The binder covers a largely hydrophobic surface on an anaerobic benzoate catabolism transcriptional regulator from Posidoniimonas corsicana, where leucines, valines and phenylalanines lie among a few charged side chains. The binder itself is a three-helix miniprotein of 65 residues.

Target sequence: MMTTFDHQAFDARLGEQLRLARKKRGITKSGLAAGLQLPLTARQLEQIERGDASLSAVHLVQIVQRLDLPLALLLGRVLLDARLDESELAEAWQRLDGPARSRLRRLVCHVADGDAIESA

Starting binder: MSVFEKMLEVLFDEIEEIAKSKKSKKEKIEEIEEFIVDFAIKNEYSASEFFFAFHLFKNFLLKKS

Predicted complex (target, then binder):
């Protein structure tokens, strides 16, 4: 568990964003819950929306697909509300060993080089 | 061991192959993100466990350093 990351606060923020997105699309809790590939009960979805129960990654993906909600957009909104900042990123970086840091830096460079070859 | 550290340990070679491919930066990032999502599903991580690791990768991938 990361020293500054509050999983309970994350669950609450995620649940609220999912509730807002569901309501904006006019979908009921029971309709969304029953419509998932891996179904939930309406009560389970309600608890998730309140932050009283954890959401799995598989349910997260299925929910965002059914709501036609880009995962990156949702997570950006959750991060803004959770106020993750540069100190938390610096802490995660400091936990890596030297070889992992070196590999990650090289990875970033390889990804950035994609802009140089996008015409190909 | 954190989810982020496990992802680096297990996935780095595959992610690195995507990063080295002849594709735009946007395409590489999208493919890496999909790969990370699939990993989280296979390992049955919670949304919060997956999210923090995903955020770290995305933040590193979008920053030029």
């Amino acid at each position: 568990m990361m020293t500054t990351f509050d999983h309970q606060a994350f669950d609450a923020r995620l649940g609220e964003q999912l509730r807002l997105a569901r309501k904006k699309r006019g979908i009921t809790k029971s309709g969304l819950a029953a419509g998932l590939q891996l179904p939930l009960t309406a009560r389970q979805l309600e608890q998730i929306e309140r932050g009283d129960a954890s959401l799995s990654a598989v349910h997260l993906v299925q929910i965002v697909q059914r709501l036609d909600l880009p995962l990156a957009l949702l997570l950006g909104r959750v991060l803004l509300d959770a106020r993750l900042d540069e100190s938390e990123l610096a802490e995660a970086w400091q936990r890596l060993d030297g070889p992992a840091r070196s590999r990650l830096r090289r990875l970033v460079c390889h990804v950035a080089d994609g802009d140089a070859i996008e015409s190909a | 061991m954190s989810v982020f550290e496990k992802m680096l340990e297990v996935l780095f070679d595959e992610i690195e192959e995507i990063a080295k491919s002849k594709k735009s930066k946007k395409e590489k990032i999208e493919e890496i993100e999909e790969f990370i999502v699939d990993f989280a599903i296979k390992n049955e991580y919670s949304a919060s466990e997956f999210f923090f690791a995903f955020h770290l990768f995305k933040n590193f991938l979008l920053k030029k350093s």

All structures here are computed, and each effect reflects a prediction of the interface rather than a measurement. Each variant is built from the incumbent, the best design so far, and compared with it.

## Positions 13, 22 and 41

What do Asp13→Ala, Lys22→Phe and Ile41→Pro do? Asp13 forms a salt bridge with target Arg103, Lys22 has no steady partner, and Ile41 rests on target Val58 and Val61. The trio is predicted to diminish binding, and no reliable pose emerges. Proline may disrupt the second helix, though the lost salt bridge could also matter.

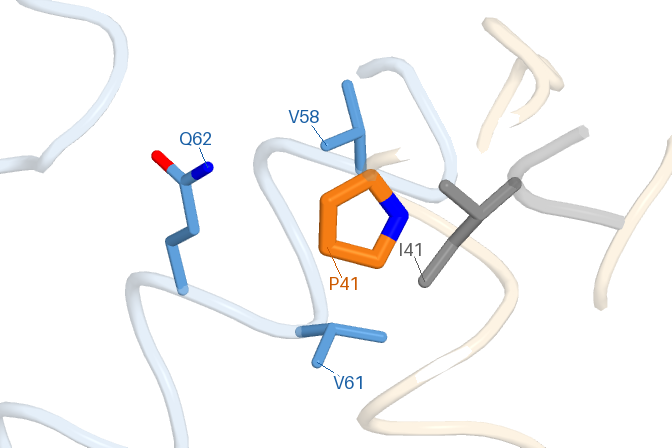
Ile41→Pro overlaid on the earlier pose near Val58 and Val61, with the old side chain gray, the new one orange and target residues blue. Throughout, dashed lines are the polar contacts of just the one model drawn; the text goes by what most predictions agree on, which may be fewer bonds.

## Positions 15, 22, 28 and 61

How about Ile15→Met, Lys22→Gln, Lys28→Gln and Leu61→Ser? Ile15 and Leu61 both touch target Leu107, while Lys28 hydrogen-bonds to the backbone of target His110. Affinity is expected to drop, and the binder's placement becomes uncertain. Serine may be too small and polar for this hydrophobic patch, but it is one suspect among four.

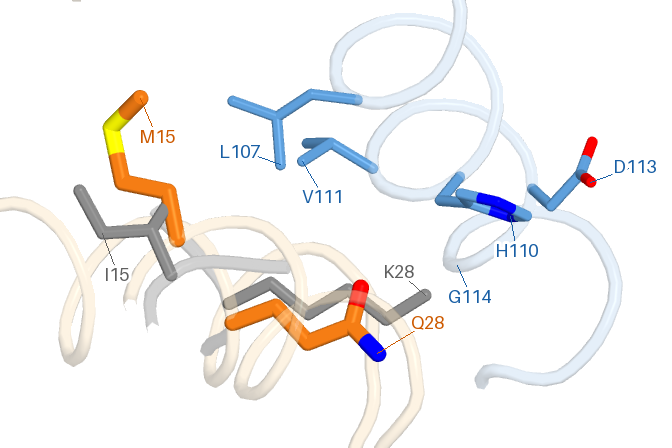
Lys28→Gln and Ile15→Met overlaid on the earlier pose near target Leu107, His110 and Val111.

## Valine at 41

Does Ile41→Val matter, given that the isoleucine touches target Val58 and Val61? Predicted binding is about the same. Valine reaches only Val58, suggesting that the other contact is dispensable. The starting design stays.

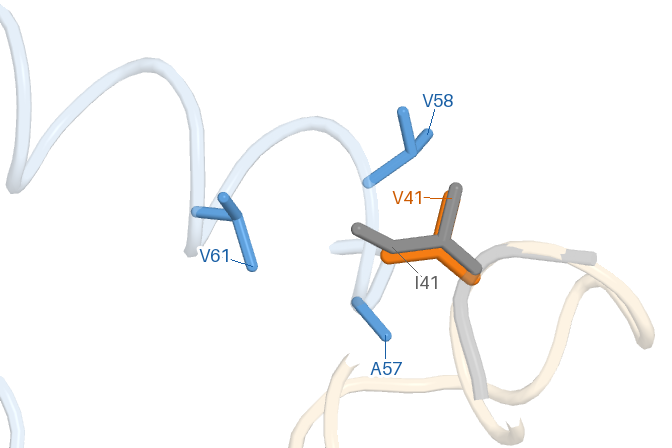
Ile41→Val beside target Ala57, Val58 and Val61.

## Positions 1, 52 and 55

What follows from Met1→Asn, Phe52→Glu and His55→Met? Met1 has no regular partner, Phe52 lies against target Phe5 and Leu84, and His55 meets target Leu79 and Leu84. This variant is predicted to boost binding and becomes the incumbent.

Glu52 still touches target Phe5 and adds a hydrogen bond to His7, while Met55 settles against target Phe5 and Leu79. Flexible, nonpolar methionine may suit this greasy spot better than histidine, although the credit cannot be divided.

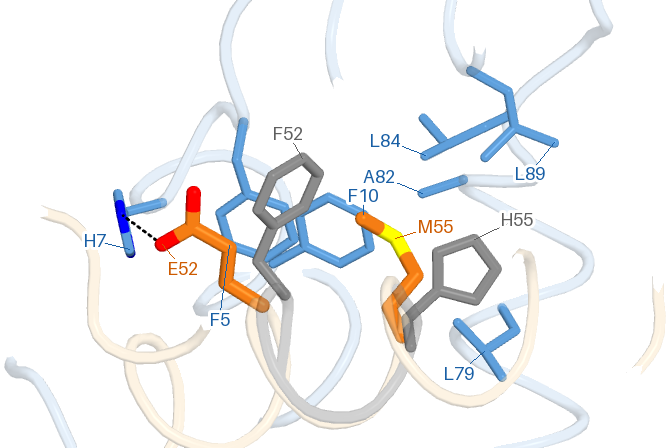
Phe52→Glu and His55→Met near target Phe5, His7, Leu79 and Leu84.

## Positions 16, 46, 48 and 50

What happens with Glu16→Leu, Ser46→Thr, Ser48→Gly and Phe50→Leu? On the target, Glu16 pairs with Arg106 and touches Leu107 and His110, Ser46 grazes residues 55 to 57, Ser48 hydrogen-bonds to His7, and Phe50 contacts Leu60 and Leu71. Together they are expected to enhance affinity greatly, and all four are carried forward.

Leu16 keeps target Leu107 and His110, plausibly making a better neighbor for them than a charged group. The other three new residues only brush the target, while binder Phe51 now reaches target Leu71. Any of these changes could contribute.

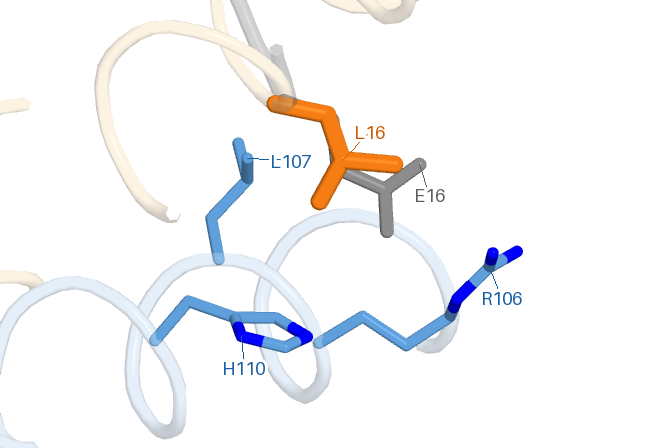
Glu16→Leu beside target Arg106, Leu107 and His110.

## Positions 12, 19, 47 and 51

How do Phe12→Trp, Ala19→Ser, Ala47→Phe and Phe51→Trp fare? On the target, Phe12 lies along Arg103, Arg106 and Leu107, and Ala19 skims His110. Ala47 nestles against target Phe10, Leu55 and Leu60, and Phe51 sits among Phe10, Leu60, Leu71, Leu75 and Leu79. The set is predicted to diminish binding sharply, leaving no dependable pose. Enlarging three closely packed side chains probably overfills the interface.

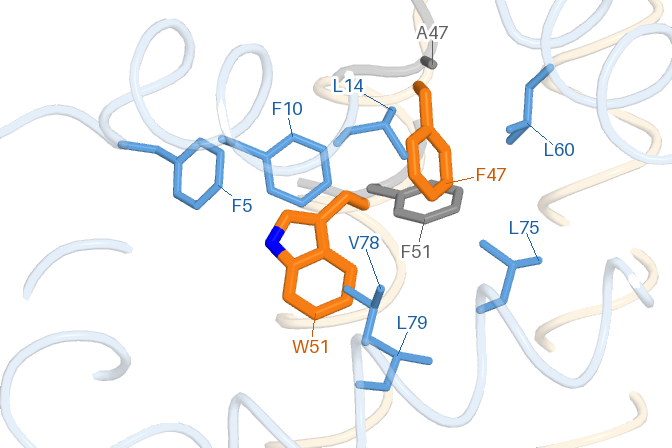
Ala47→Phe and Phe51→Trp near target Phe10, Leu60, Leu75 and Leu79.

## Methionine at 48

What does Gly48→Met do where glycine just grazes target Phe5, His7 and Phe10? Expected affinity hardly moves, so glycine stays. Methionine leans on target His7 and Phe10, but binder Glu52 loses its hydrogen bond to His7. The position appears to tolerate bulk without rewarding it.

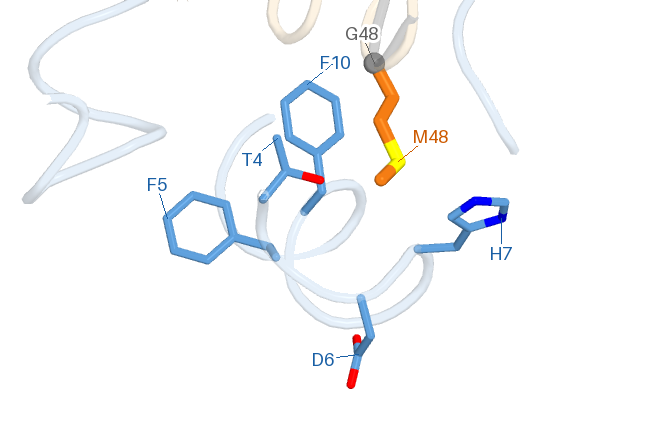
Gly48→Met beside target Phe5, His7 and Phe10.

## Methionine at 4

Can Phe4→Met replace a ring that rests on target Leu96 and Leu104? The mutation is predicted to diminish binding. Methionine touches both leucines, but binder Phe51 loses target Leu60 and Leu71. The rigid ring may help seat the binder as a whole.

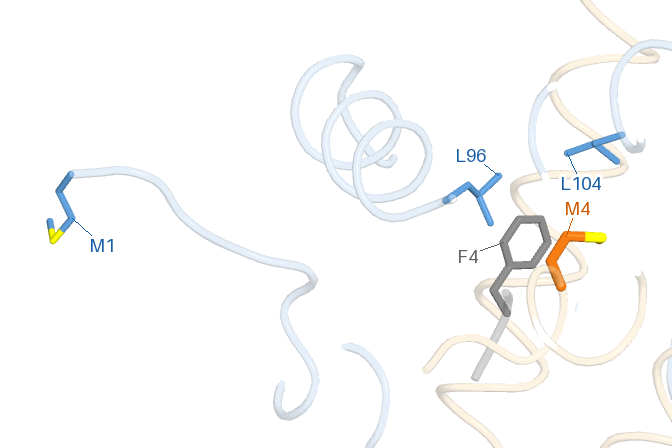
Phe4→Met near target Leu96 and Leu104.

## Positions 8, 9, 52 and 55

What comes of Leu8→Gln, Glu9→Gln, Glu52→Met and Met55→Val? On the target, Leu8 contacts Ala100, Arg103 and Leu104, Glu9 touches Arg103, Glu52 meets Phe5 and His7, and Met55 meets Phe5 and Ala82. The combination is expected to reduce affinity considerably.

The binder shifts: Gln8 has no steady contact, Met52 cannot hydrogen-bond to target His7, and Val55 meets target Leu89 instead. Making position 8 polar is a likely cost, though it is not tested alone.

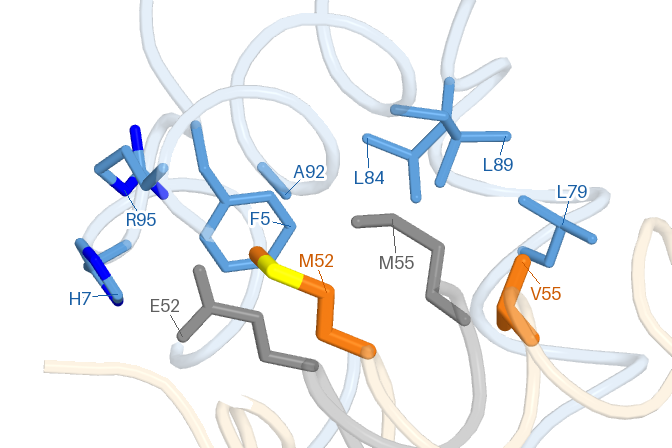
Glu52→Met and Met55→Val near target Phe5, His7 and Leu89.

## Positions 5, 20, 50 and 55

Where do Glu5→His, Lys20→Gln, Leu50→Phe and Met55→Leu lead? Glu5 touches target Leu96 and hydrogen-bonds to the backbone of the like-charged Asp97. Lys20 rests on target His110, Leu50 skims Ala57 and Leu60, and Met55 contacts Phe5 and Ala82. Predicted binding weakens.

Phe50 regains target Leu60 and Leu71, but His5 lacks the backbone bond and Leu55 trades target Phe5 for Leu84. Those losses may outweigh the added packing.

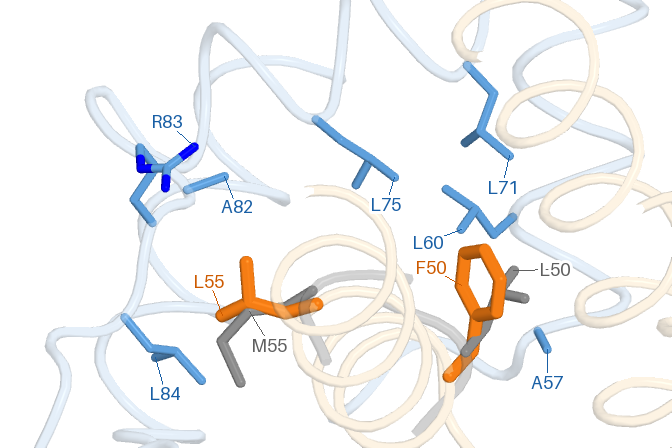
Met55→Leu and Leu50→Phe near target Leu60, Leu71, Ala82 and Leu84.

## Serine at 52

What does Glu52→Ser do to a residue that touches target Phe5 and hydrogen-bonds to His7? Affinity is expected to hold steady, and glutamate stays. Serine keeps only the Phe5 contact, so neither the hydrogen bond nor the charge seems essential.

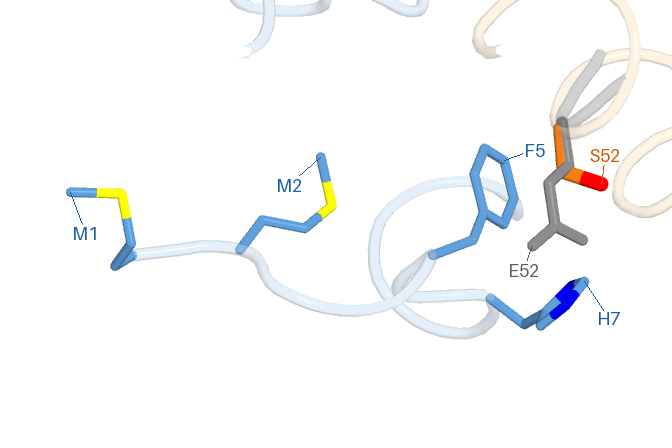
Glu52→Ser beside target Phe5 and His7.

## Asparagine at 45

Does Tyr45→Asn matter when this loop residue meets target Ala57 through a hydrogen bond between backbones? It is predicted to diminish binding severely, with no trustworthy pose. Asparagine could make the same bond, so the contact does not explain this. Perhaps the ring supports the binder's own loop.

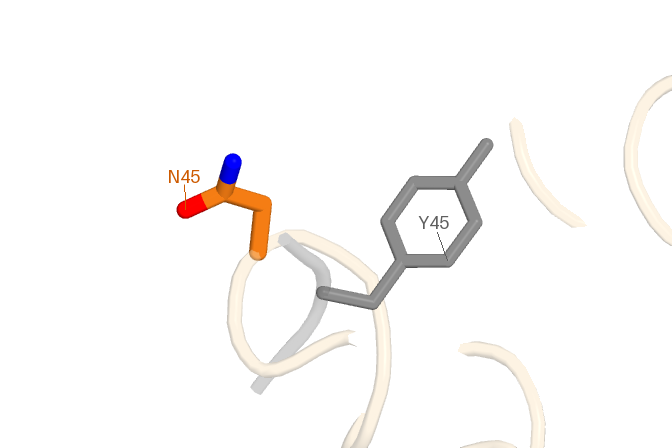
Tyr45→Asn, with no target residue close enough to be drawn.

## Positions 9, 41, 51 and 52

What about Glu9→Lys, Ile41→Ala, Phe51→Gln and Glu52→Tyr? On the target, Glu9 touches Arg103, Ile41 covers Ala57, Val58 and Val61, Phe51 fills the leucine-rich pocket, and Glu52 meets Phe5 and His7. A steep fall in affinity is expected, and the pose is unresolved. Polar glutamine in that pocket is a strong suspect, though lysine may also repel target Arg103.

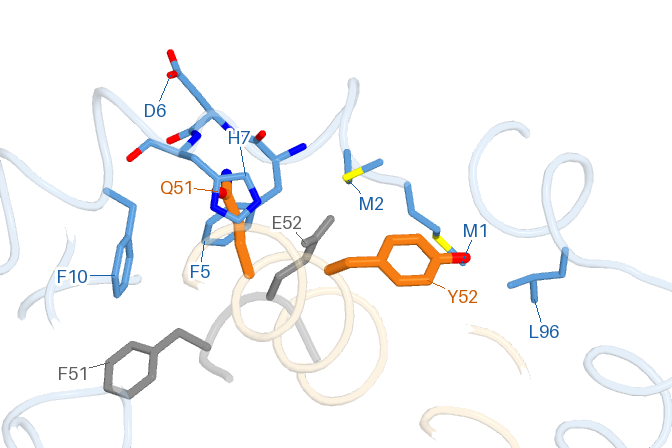
Phe51→Gln and Glu52→Tyr overlaid on the earlier pose near target Phe5, His7 and Phe10.

## Aspartate at 52

How does Glu52→Asp, one carbon shorter, fare at the contact with target Phe5 and His7? It is predicted to diminish binding markedly. Aspartate keeps both partners and the hydrogen bond, yet binder Phe51 loses target Leu60 and Leu71, and binder Leu61 loses target Leu107.

Since serine is tolerated, shortness alone is an unlikely cause. A charge held close to the backbone may unsettle the helix or its seating.

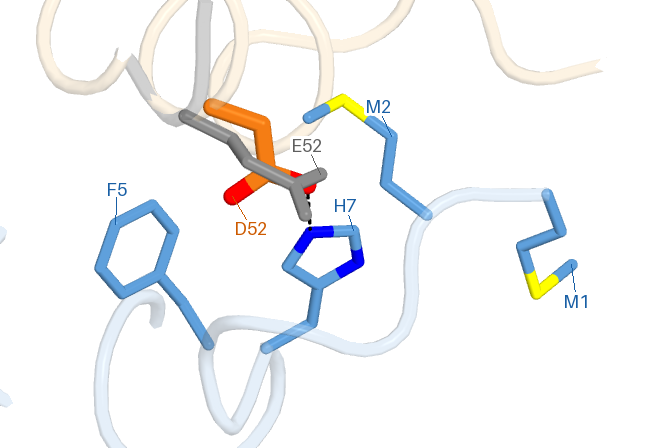
Glu52→Asp beside target Phe5 and His7.

## Positions 19, 41 and 61

What do Ala19→Val, Ile41→Val and Leu61→Phe do together? On the target, Ala19 skims His110 and its neighbors, Ile41 covers Ala57, Val58 and Val61, and Leu61 contacts Leu107, Val108 and Val111. Predicted binding is essentially unchanged, so the incumbent remains.

Phe61 adds target Leu104, and Val19 presses on target His110 and Val111. However, Val41 loses target Val61 and binder Lys28 loses its bond to His110, so gains and losses may cancel.

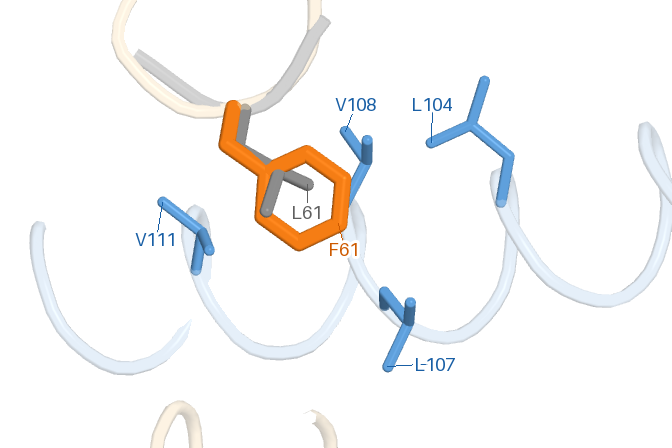
Leu61→Phe among target Leu104, Leu107, Val108 and Val111.

## Phenylalanine at 61

What does Leu61→Phe do alone, against target Leu107, Val108 and Val111? It is expected to enhance affinity, making this variant the incumbent. The partners are the same, so the larger ring probably covers them more fully.

The two valines in the previous variant apparently masked this benefit. Ile41→Val was neutral earlier, which points tentatively to Val19.

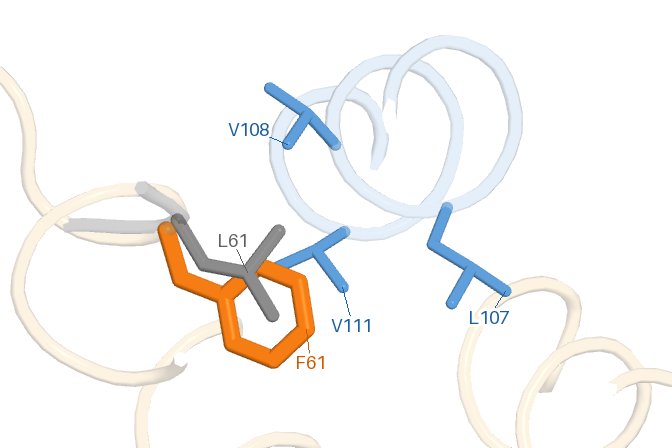
Leu61→Phe beside target Leu107, Val108 and Val111.

## Glycine at 62

Does Leu62→Gly matter when the leucine has no steady contact with the target? The mutation is predicted to diminish binding. Glycine makes no contact either, so the cause may be internal: it could fray the helix right beside binder Phe60 and Phe61.

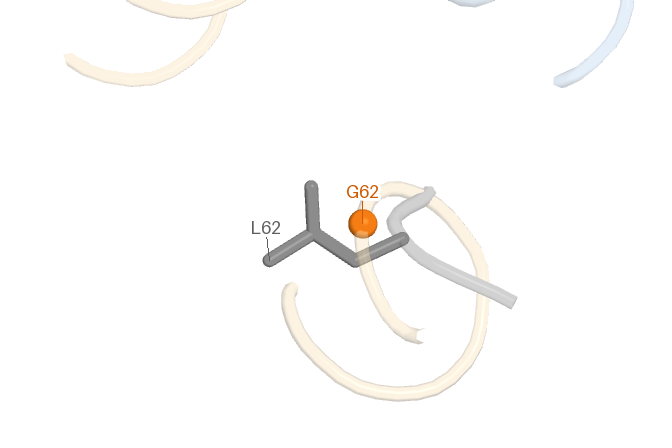
Leu62→Gly, with no target residue near enough to be shown.

## Positions 15, 19 and 59

What results from Ile15→Ala, Ala19→Leu and Asn59→Phe? Ile15 touches target Leu107, Ala19 meets target His110, and Asn59 hydrogen-bonds to the backbone of target Leu84. They are expected to reduce affinity substantially.

Ala15 offers target Leu107 less surface, Leu19 moves to Leu107 and Val111, and Phe59 trades the hydrogen bond for contact with target Leu89. Binder Lys25 also loses a salt bridge with target Asp115. The new bulk seems a poor substitute for these interactions.

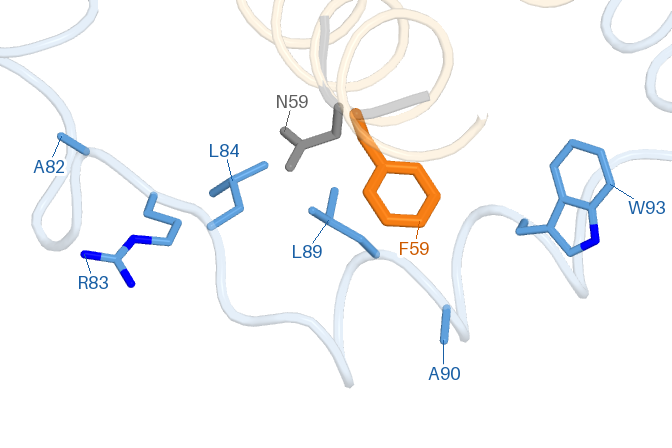
Asn59→Phe near target Leu84, Leu89 and Trp93.

## Positions 19, 23 and 25

How do Ala19→Ile, Lys23→Phe and Lys25→Ile turn out? Ala19 meets target His110, Lys23 grazes target Gly114, and Lys25 touches target Val111 while pairing with Asp115. The variant is predicted to diminish binding.

Ile19 adds target Leu107, Phe23 finds no partner, and Ile25 moves to target Ile117 and Glu118. The salt bridge is gone, as is binder Lys28's bond to His110, suggesting that this edge prefers polar partners.

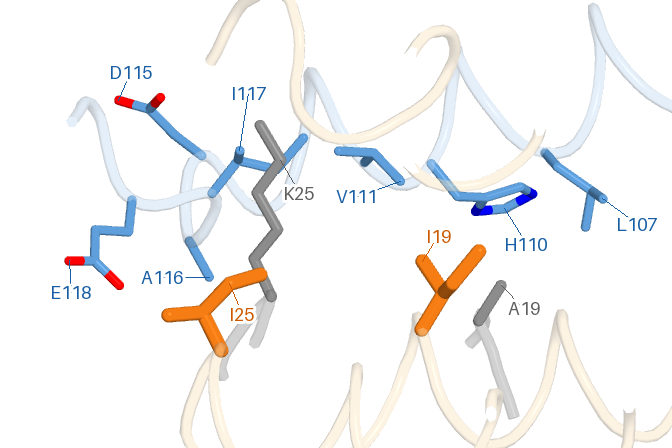
Lys25→Ile and Ala19→Ile near target Leu107, His110, Asp115 and Ile117.

## What the target wants

The best design carries Met1→Asn, Glu16→Leu, Ser46→Thr, Ser48→Gly, Phe50→Leu, Phe52→Glu, His55→Met and Leu61→Phe. Its interface is confidently modelled, and it is predicted to bind far better than the start.

Final binder: NSVFEKMLEVLFDEILEIAKSKKSKKEKIEEIEEFIVDFAIKNEYTAGELFEAFMLFKNFFLKKS

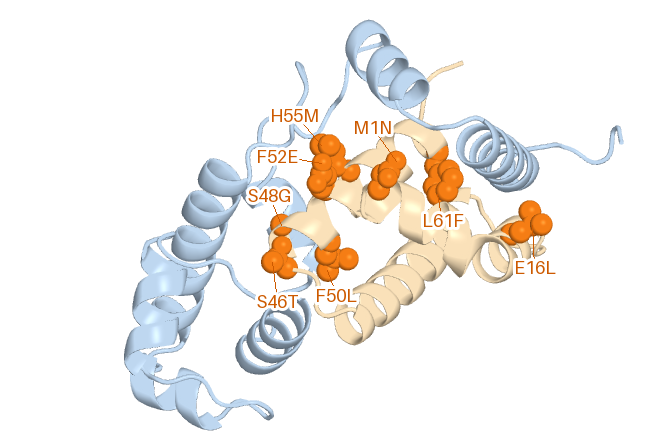
The final complex, with the target pale blue, the binder pale orange and side chains that differ from the start as orange spheres.

The predictions favor hydrophobic side chains on two patches. In one, binder Ala47 and Phe51 fit around target Phe10 and Leu60, with Met55 nearby on target Phe5. In the other, binder Phe4, Leu8, Phe12, Ile15, Leu16, Phe60 and Phe61 cover the target from Leu89 to Val111. Single mutations support phenylalanine at 4 and 61, while most other preferences are inferred from combinations.

At the edges, the predictions favor keeping binder Lys25, Lys28 and Asn59 for their polar contacts, and alanine at 19. Position 52 accepts glutamate or serine, 48 glycine or methionine, and 41 isoleucine or valine. They disfavor aspartate at 52, extra bulk in tight sites and polar residues in the hydrophobic patches. They also warn against Tyr45→Asn and Leu62→Gly, which remove side chains that may support the binder's own shape.